Biochemist: The target is a YrhB family protein from Streptomyces: MIEREAAVRAVEEQLERDYQQWRAVSVNATRMAVVRVEEHELVWIVSWQSEEFVRTRNSGYMLVGNGPYLVDRVDGGLHQIGVVR

The starting nanobody, numbered sequentially along its chain, is: QLQLVESGGGLVQPGGSLRLSCEASGFTSPLSYNYWYRQAPGKQRELVAFIRISGSTTYADSVKGRFTISRDNAKNTVYLQMNSLRPEDTAIYYCAKFLVGESDGDLYWGKGTPVTVSS

Structure prediction before any mutation:
């Protein structure tokens, strides 16, 4: 089973990859940080925000429309909620 | 309740070194972002360095190559190693911590430790 700390660390690493992809197409890209981790029966639900929000607690830096990551507790697989195919 | 206490500040000559410590007491967790800020007289508080949950770090341009942030989770302590100190590094240094938990986290601040760099 994937522990809570391992799930959060995996998401933080994914957020860095997400930032690198975002900055390749936008000068306004910003890094992201984890703000909450919730235990569920089969997954960890890991919520995130901009680093500026985490660092300042200023709501003006809050990202909108950003779904959390789910981390499978058995195999560690990551899925992002809120992405439409 | 989480409390943060900075130590290691003082008077030092230019070119000298200091190691600041930020010890957490009360409930804490390795699932945290940890920061050092400083505030010089008459200036706004500025970010100096921070260390992420993964251990990756970010530094202000003015301190890159001279300062190193690190942490020891077994001691609930975050450090700032400051080398090649300059008079412009004179400030009150504050540590801060953002705890990640089951609800949105909050930012906790220490009381500060003064650093003076002068001949």
């Amino acid at each position: 089973m994937i522990e809570r700390e391992a799930a959060v660390r995996a998401v933080e690493e994914q957020l860095e990859r997400d930032y690198q992809q975002w900055r390749a197409v936008s000068v306004n890209a910003t890094r992201m940080a984890v703000v909450r981790v919730e235990e569920h029966e089969l997954v960890w639900i890991v919520s995130w925000q901009s680093e500026e929000f985490v660092r300042t607690r200023n709501s003006g830096y809050m990202l909108v429309g950003n779904g959390p990551y789910l981390v499978d507790r058995v195999d560690g697989g990551l899925h992002q909620i809120g992405v439409v195919r | 309740q989480l409390q943060l206490v900075e130590s290691g500040g003082g008077l030092v000559q230019p070119g000298g070194s200091l190691r600041l410590s930020c010890e957490a007491s009360g409930f804490t967790s390795p699932l945290s972002y940890n920061y050092w800020y400083r505030q010089a007289p008459g200036k706004q508080r500025e970010l100096v360095a921070f260390i992420r949950i993964s251990g990756s770090t970010t530094y202000a341009d003015s301190v890159k190559g001279r300062f190193t942030i690190s942490r020891d989770n077994a001691k609930n302590t975050v450090y700032l190693q400051m080398n090649s100190l300059r008079p412009e590094d004179t400030a009150i240094y504050y540590c801060a911590k953002f705890l990640v938990g089951e609800s949105d986290g909050d930012l906790y601040w220490g009381k500060g430790t003064p650093v003076t760099v002068s001949s």

Structural biologist: Every structure and outcome here comes from prediction, with no measured affinities behind it.

Biochemist: The first variant puts Y33→F in the nanobody's CDR1 and R52→S in CDR2. What happens?

Structural biologist: It underperforms badly in silico. Y33 hydrogen-bonds to target E12 and the backbone of target V34, while R52 forms a salt bridge with target E51. The variant removes both the hydroxyl and the charge, and cannot be placed reliably, so either loss could be responsible.

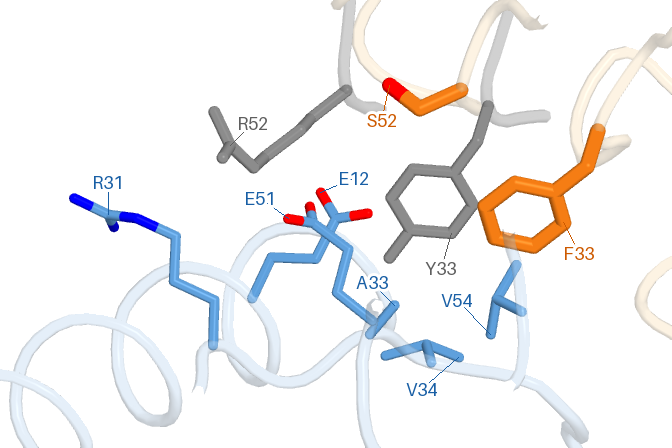
Y33→F and R52→S, with old side chains gray, new ones orange, and target residues including E12, V34 and E51 blue. The close-ups each come from a single predicted structure, whose polar contacts are dashed; some don't hold up in repeat predictions, and the text doesn't count them.

Biochemist: What about Y33→L with D106→S in CDR3?

Structural biologist: Predicted binding is greatly reduced, and no dependable complex emerges. Leucine cannot supply the tyrosine's hydrogen bonds, and serine cannot replace the salt bridge from D106 to target R57.

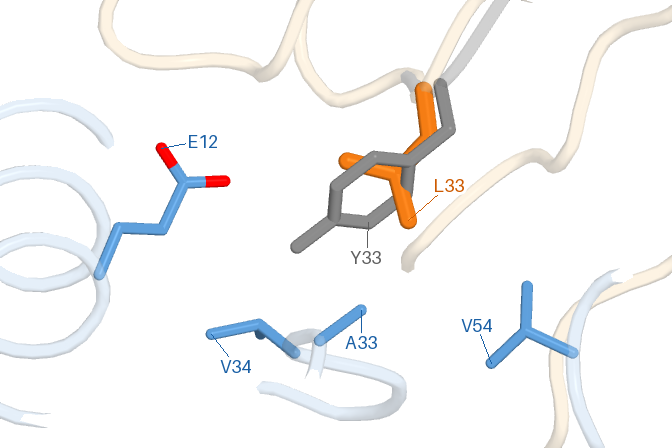
Y33→L beside target E12, A33 and V34.

Biochemist: And I53→H in CDR2 with G101→Q in CDR3?

Structural biologist: The calculation strongly disfavors the pair. I53 rests against target V8, and G101 pairs backbone to backbone with target V37. Polar histidine may suit V8 poorly, but the variant's placement is too uncertain to tell.

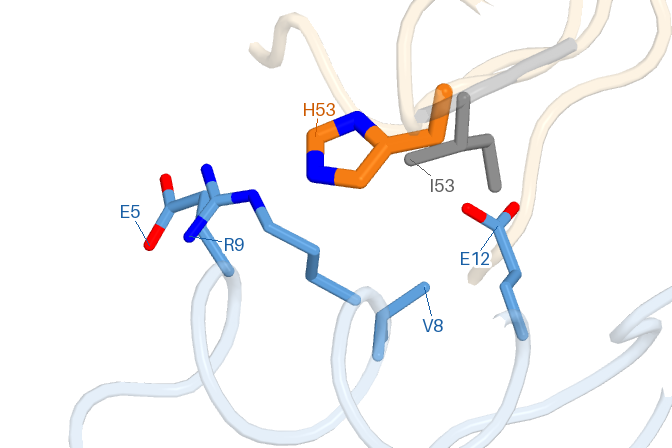
I53→H near target V8, R9 and E12.

Biochemist: How does Y35→W in CDR1 fare with G101→L?

Structural biologist: It outperforms the start by a wide margin in silico and becomes the parent sequence. W35 lies against target R55, as tyrosine does, and L101 keeps the backbone bond to target V37. Elsewhere, binder F50, E102 and L107 gain packing against target R55, E38 and R57, respectively. The larger indole may offer arginine a better surface, though neither substitution is tested alone.

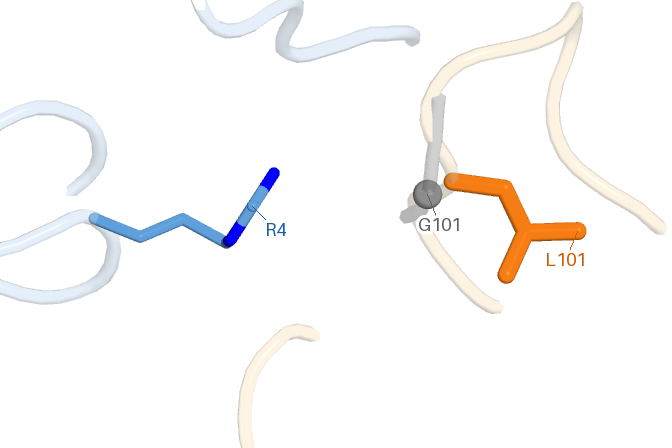
G101→L with target R4.

Biochemist: From that parent, what do Y33→R, I53→R and L101→W do?

Structural biologist: They are predicted to diminish binding sharply, leaving no trustworthy arrangement. Arginine might look like a partner for target E12, but Y33 also packs against target A33 and V34, and I53 against target V8. Long, charged side chains probably fit those nonpolar spots poorly.

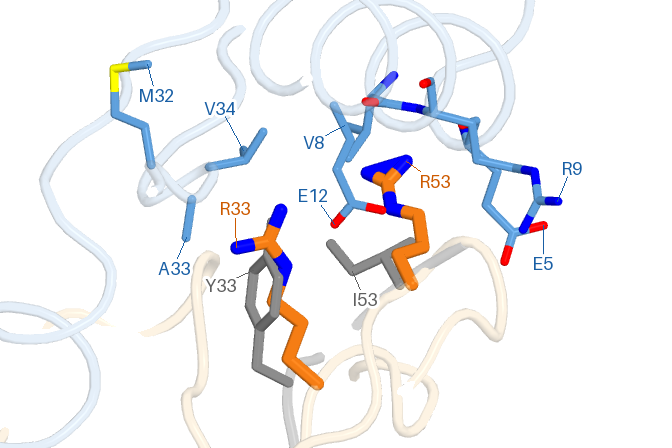
Y33→R and I53→R laid onto the parent's pose, near target V8, E12 and A33.

Biochemist: What about S54→T in CDR2, with S103→T and L107→T in CDR3?

Structural biologist: Predicted binding is improved, and all three carry into the new parent sequence. T54 keeps serine's hydrogen bonds to target E12 and adds packing against target R9 and E12. T107 still lies against target R57 but now hydrogen-bonds to the backbone of target V54. Position 103 remains peripheral. Binder R52 gains packing with target E12, while E102 loses it with target E38. Threonine plausibly helps by combining a hydroxyl with a small packing surface.

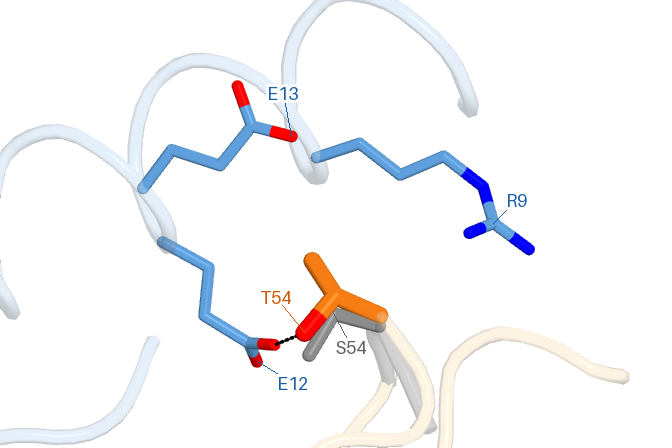
S54→T beside target R9, E12 and E13.

Biochemist: Suppose Y33→H comes with F50→Y and T58→P in CDR2?

Structural biologist: That variant is heavily disfavored by the calculation. H33 keeps the bond to the backbone of target V34 but loses target E12, as do the R52 side chain and I53 backbone. Y50 retains target E51 but leaves target R55. Position 58 has no steady contact either way, although proline could distort the backbone. A weakened network around target E12 is a likely contributor.

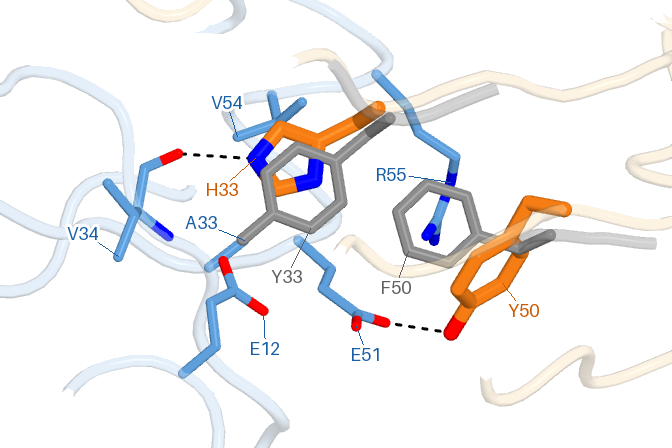
Y33→H and F50→Y with target E12, V34, E51 and R55.

Biochemist: And P30→S in CDR1, with W35→Y and T107→Q?

Structural biologist: Predicted binding falls steeply. Position 30 only grazes target E5 in either form. In this parent, W35 spans target V54 and R55, whereas tyrosine reaches only the arginine. Q107 bonds to the backbone of target R55 instead of V54 and stops packing against target R57. Both substitutions thus give up target V54, which may explain the drop.

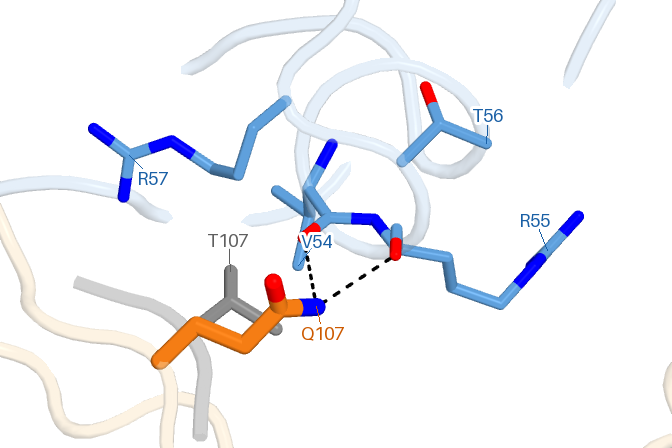
T107→Q near target V54, R55 and R57.

Biochemist: What if W35→Y and L101→G accompany F98→Y in CDR3?

Structural biologist: The combination markedly underperforms in silico. Y98 preserves phenylalanine's packing against target V35 and V54 and even adds a hydrogen bond to the former's backbone. But Y35 loses target V54, F50 loses target R55, and T107 no longer packs against target R57. Binder G105 also loses its backbone bond to target V35. The added bond apparently cannot compensate.

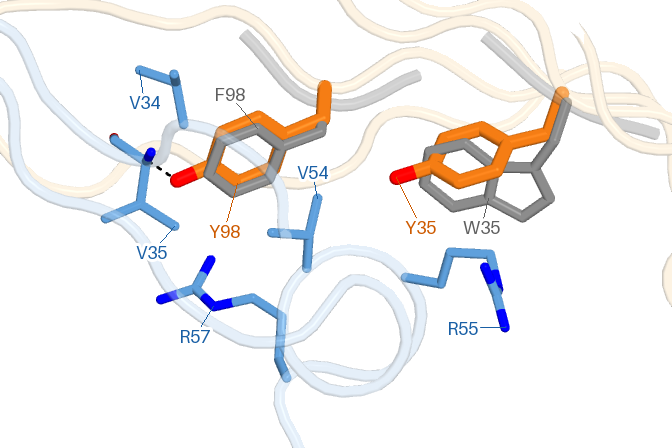
F98→Y and W35→Y with target V35, V54 and R55.

Biochemist: How about I53→R, F98→E and D106→M?

Structural biologist: These are strongly disfavored, and the calculation finds no convincing placement. Charges replace the hydrophobic side chains facing target V8, V35 and V54, while methionine removes the charge paired with target R57. Each looks chemically mismatched, but their effects cannot be separated.

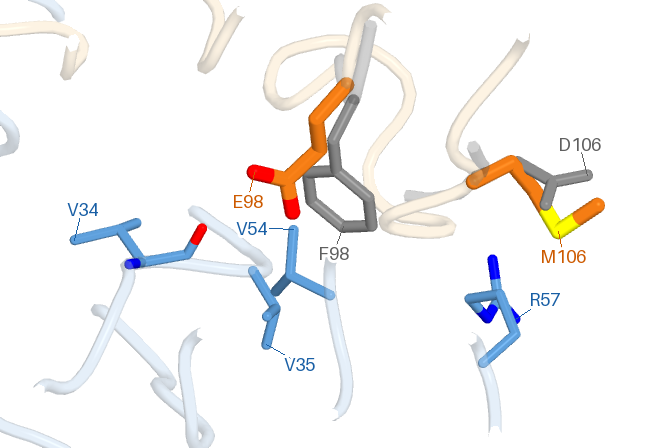
F98→E and D106→M laid onto the parent's pose, near target V35, V54 and R57.

Biochemist: What comes of F98→M, L101→D and G105→P, all in CDR3?

Structural biologist: Predicted binding is reduced. M98 still contacts target V35 and V54, and D101 keeps the backbone bond to target V37. P105 packs against target V35 but, lacking an amide hydrogen, cannot donate a backbone bond as glycine can. That lost pairing may matter, as may methionine's flexibility or the new charge.

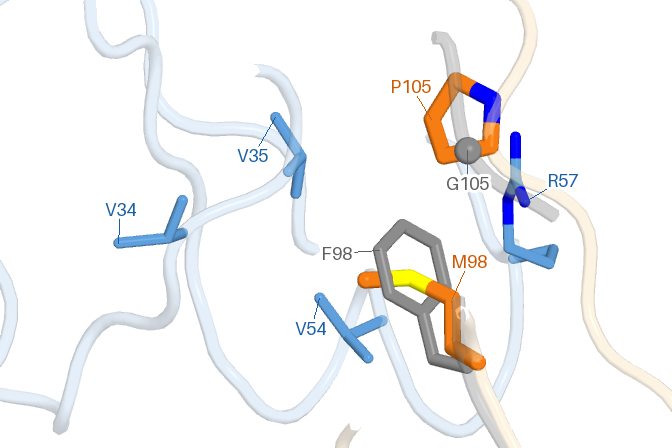
F98→M and G105→P beside target V35, V54 and R57.

Biochemist: And P30→D, T54→N and F98→V?

Structural biologist: This variant underperforms the parent sequence in silico. D30 loses a marginal contact with target E5. N54 keeps its backbone bond to target E12 but loses the side-chain bond, along with packing against target R9. V98 seems too short, missing target V35 and only brushing target V54. Binder W35 also slips off target V54.

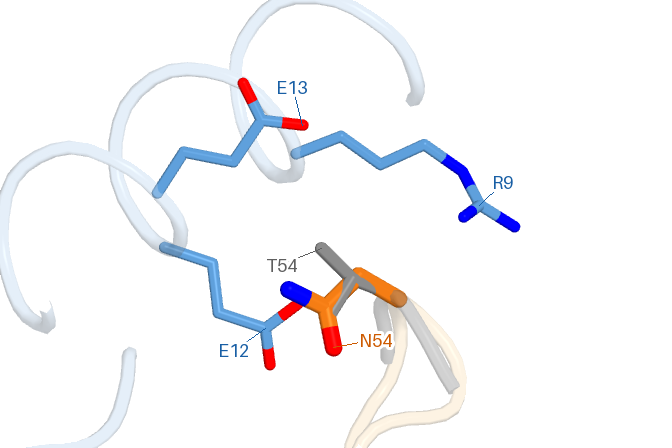
T54→N beside target R9, E12 and E13.

Biochemist: What about L31→I in CDR1, with W35→M and F98→S?

Structural biologist: They are predicted to diminish binding greatly. L31 normally nestles against target R4, E5 and V8, while W35 and F98 share target V54. Removing both aromatic rings probably strips that patch of its cover, though there is no reliable structure to confirm it.

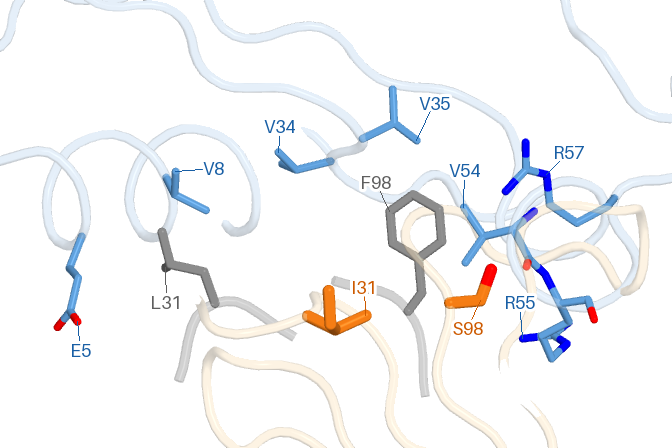
L31→I and F98→S laid onto the parent's pose, near target E5, V8, V35 and V54.

Biochemist: How do W35→Y and L101→G behave with T107→E?

Structural biologist: The calculation disfavors them by a large margin. Y35 again misses target V54, while G101 retains its backbone pairing. Despite its complementary charge, E107 forms no salt bridge with target R55 or R57, and threonine's hydrogen bond and packing disappear.

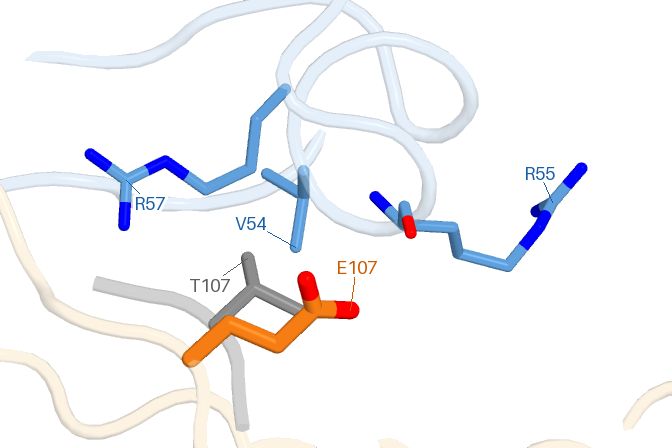
T107→E near target V54, R55 and R57.

Biochemist: And T54→S, F98→R and L101→D?

Structural biologist: Predicted binding is much reduced. S54 keeps its hydrogen bonds to target E12 but sheds threonine's packing, and D101 keeps its backbone bond. R98 bonds to the backbone of target V54, yet abandons target V35 and brings positive charge close to target R57. Repulsion and lost packing are both plausible causes.

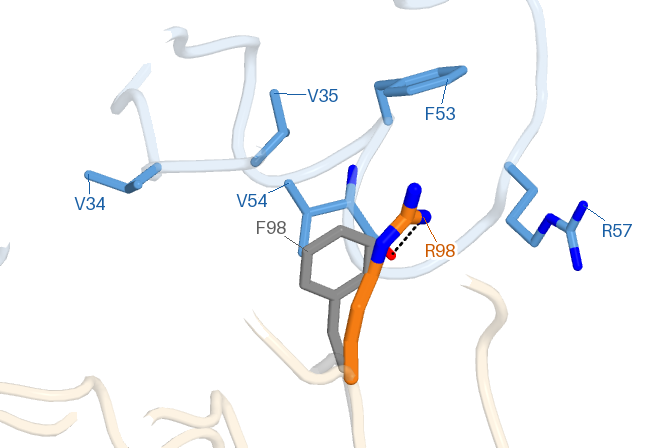
F98→R among target V35, V54 and R57.

Biochemist: What happens with W35→Y and T103→S?

Structural biologist: The pair underperforms severely in silico. Position 103 only skims target V35 and R36 with either side chain, whereas Y35 loses target V54, and binder R52 stops packing against target E12. This points toward tryptophan as an important contributor, although the substitution at 103 cannot be excluded.

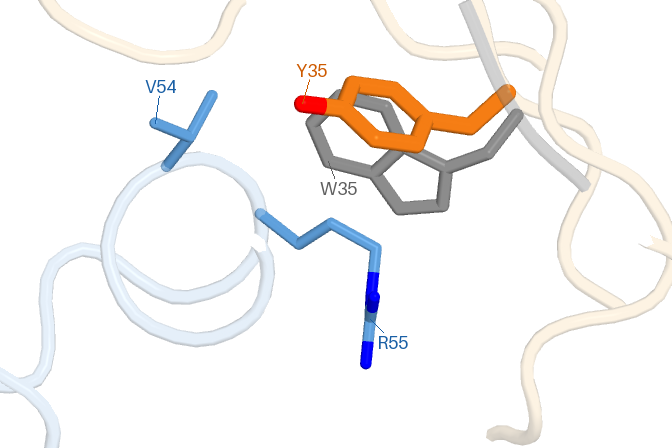
W35→Y beside target V54 and R55.

Biochemist: Which sequence comes out best overall?

Structural biologist: The one carrying Y35→W, S54→T, G101→L, S103→T and L107→T. It far outperforms the start in silico, with a confidently predicted interface: QLQLVESGGGLVQPGGSLRLSCEASGFTSPLSYNWWYRQAPGKQRELVAFIRITGSTTYADSVKGRFTISRDNAKNTVYLQMNSLRPEDTAIYYCAKFLVLETDGDTYWGKGTPVTVSS

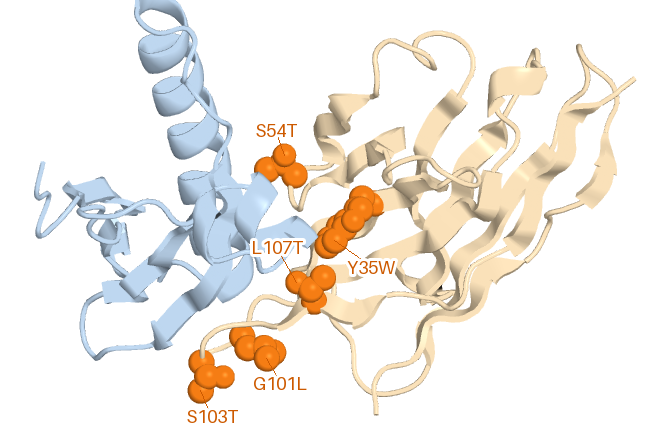
The final complex, with the target pale blue, the binder pale orange, and side chains that differ from the start as orange spheres.

Biochemist: So what does this target want from a binder?

Structural biologist: The predictions favor broad aromatic cover, with W35 over target V54 and R55 and F98 across target V35 and V54. Around target E12, they favor the hydroxyls of Y33 and T54, flanked by hydrophobic L31 and I53 against target V8. Compact, polar T107 suits the backbone of target V54. The binder's R52, D104 and D106 supply opposite charges for target E51, R36 and R57, respectively.

CDR3 also pairs its backbone with the target strand, at V37 through binder 101 and at V35 through binder 105. The favored design has leucine and glycine there, though the contacts do not explain a preference for leucine.

Variants that shrink binder 35, replace Y33, put charge at 53 or 98, or place proline at 105 are all disfavored. Because the substitutions come in groups, each of these preferences remains an inference.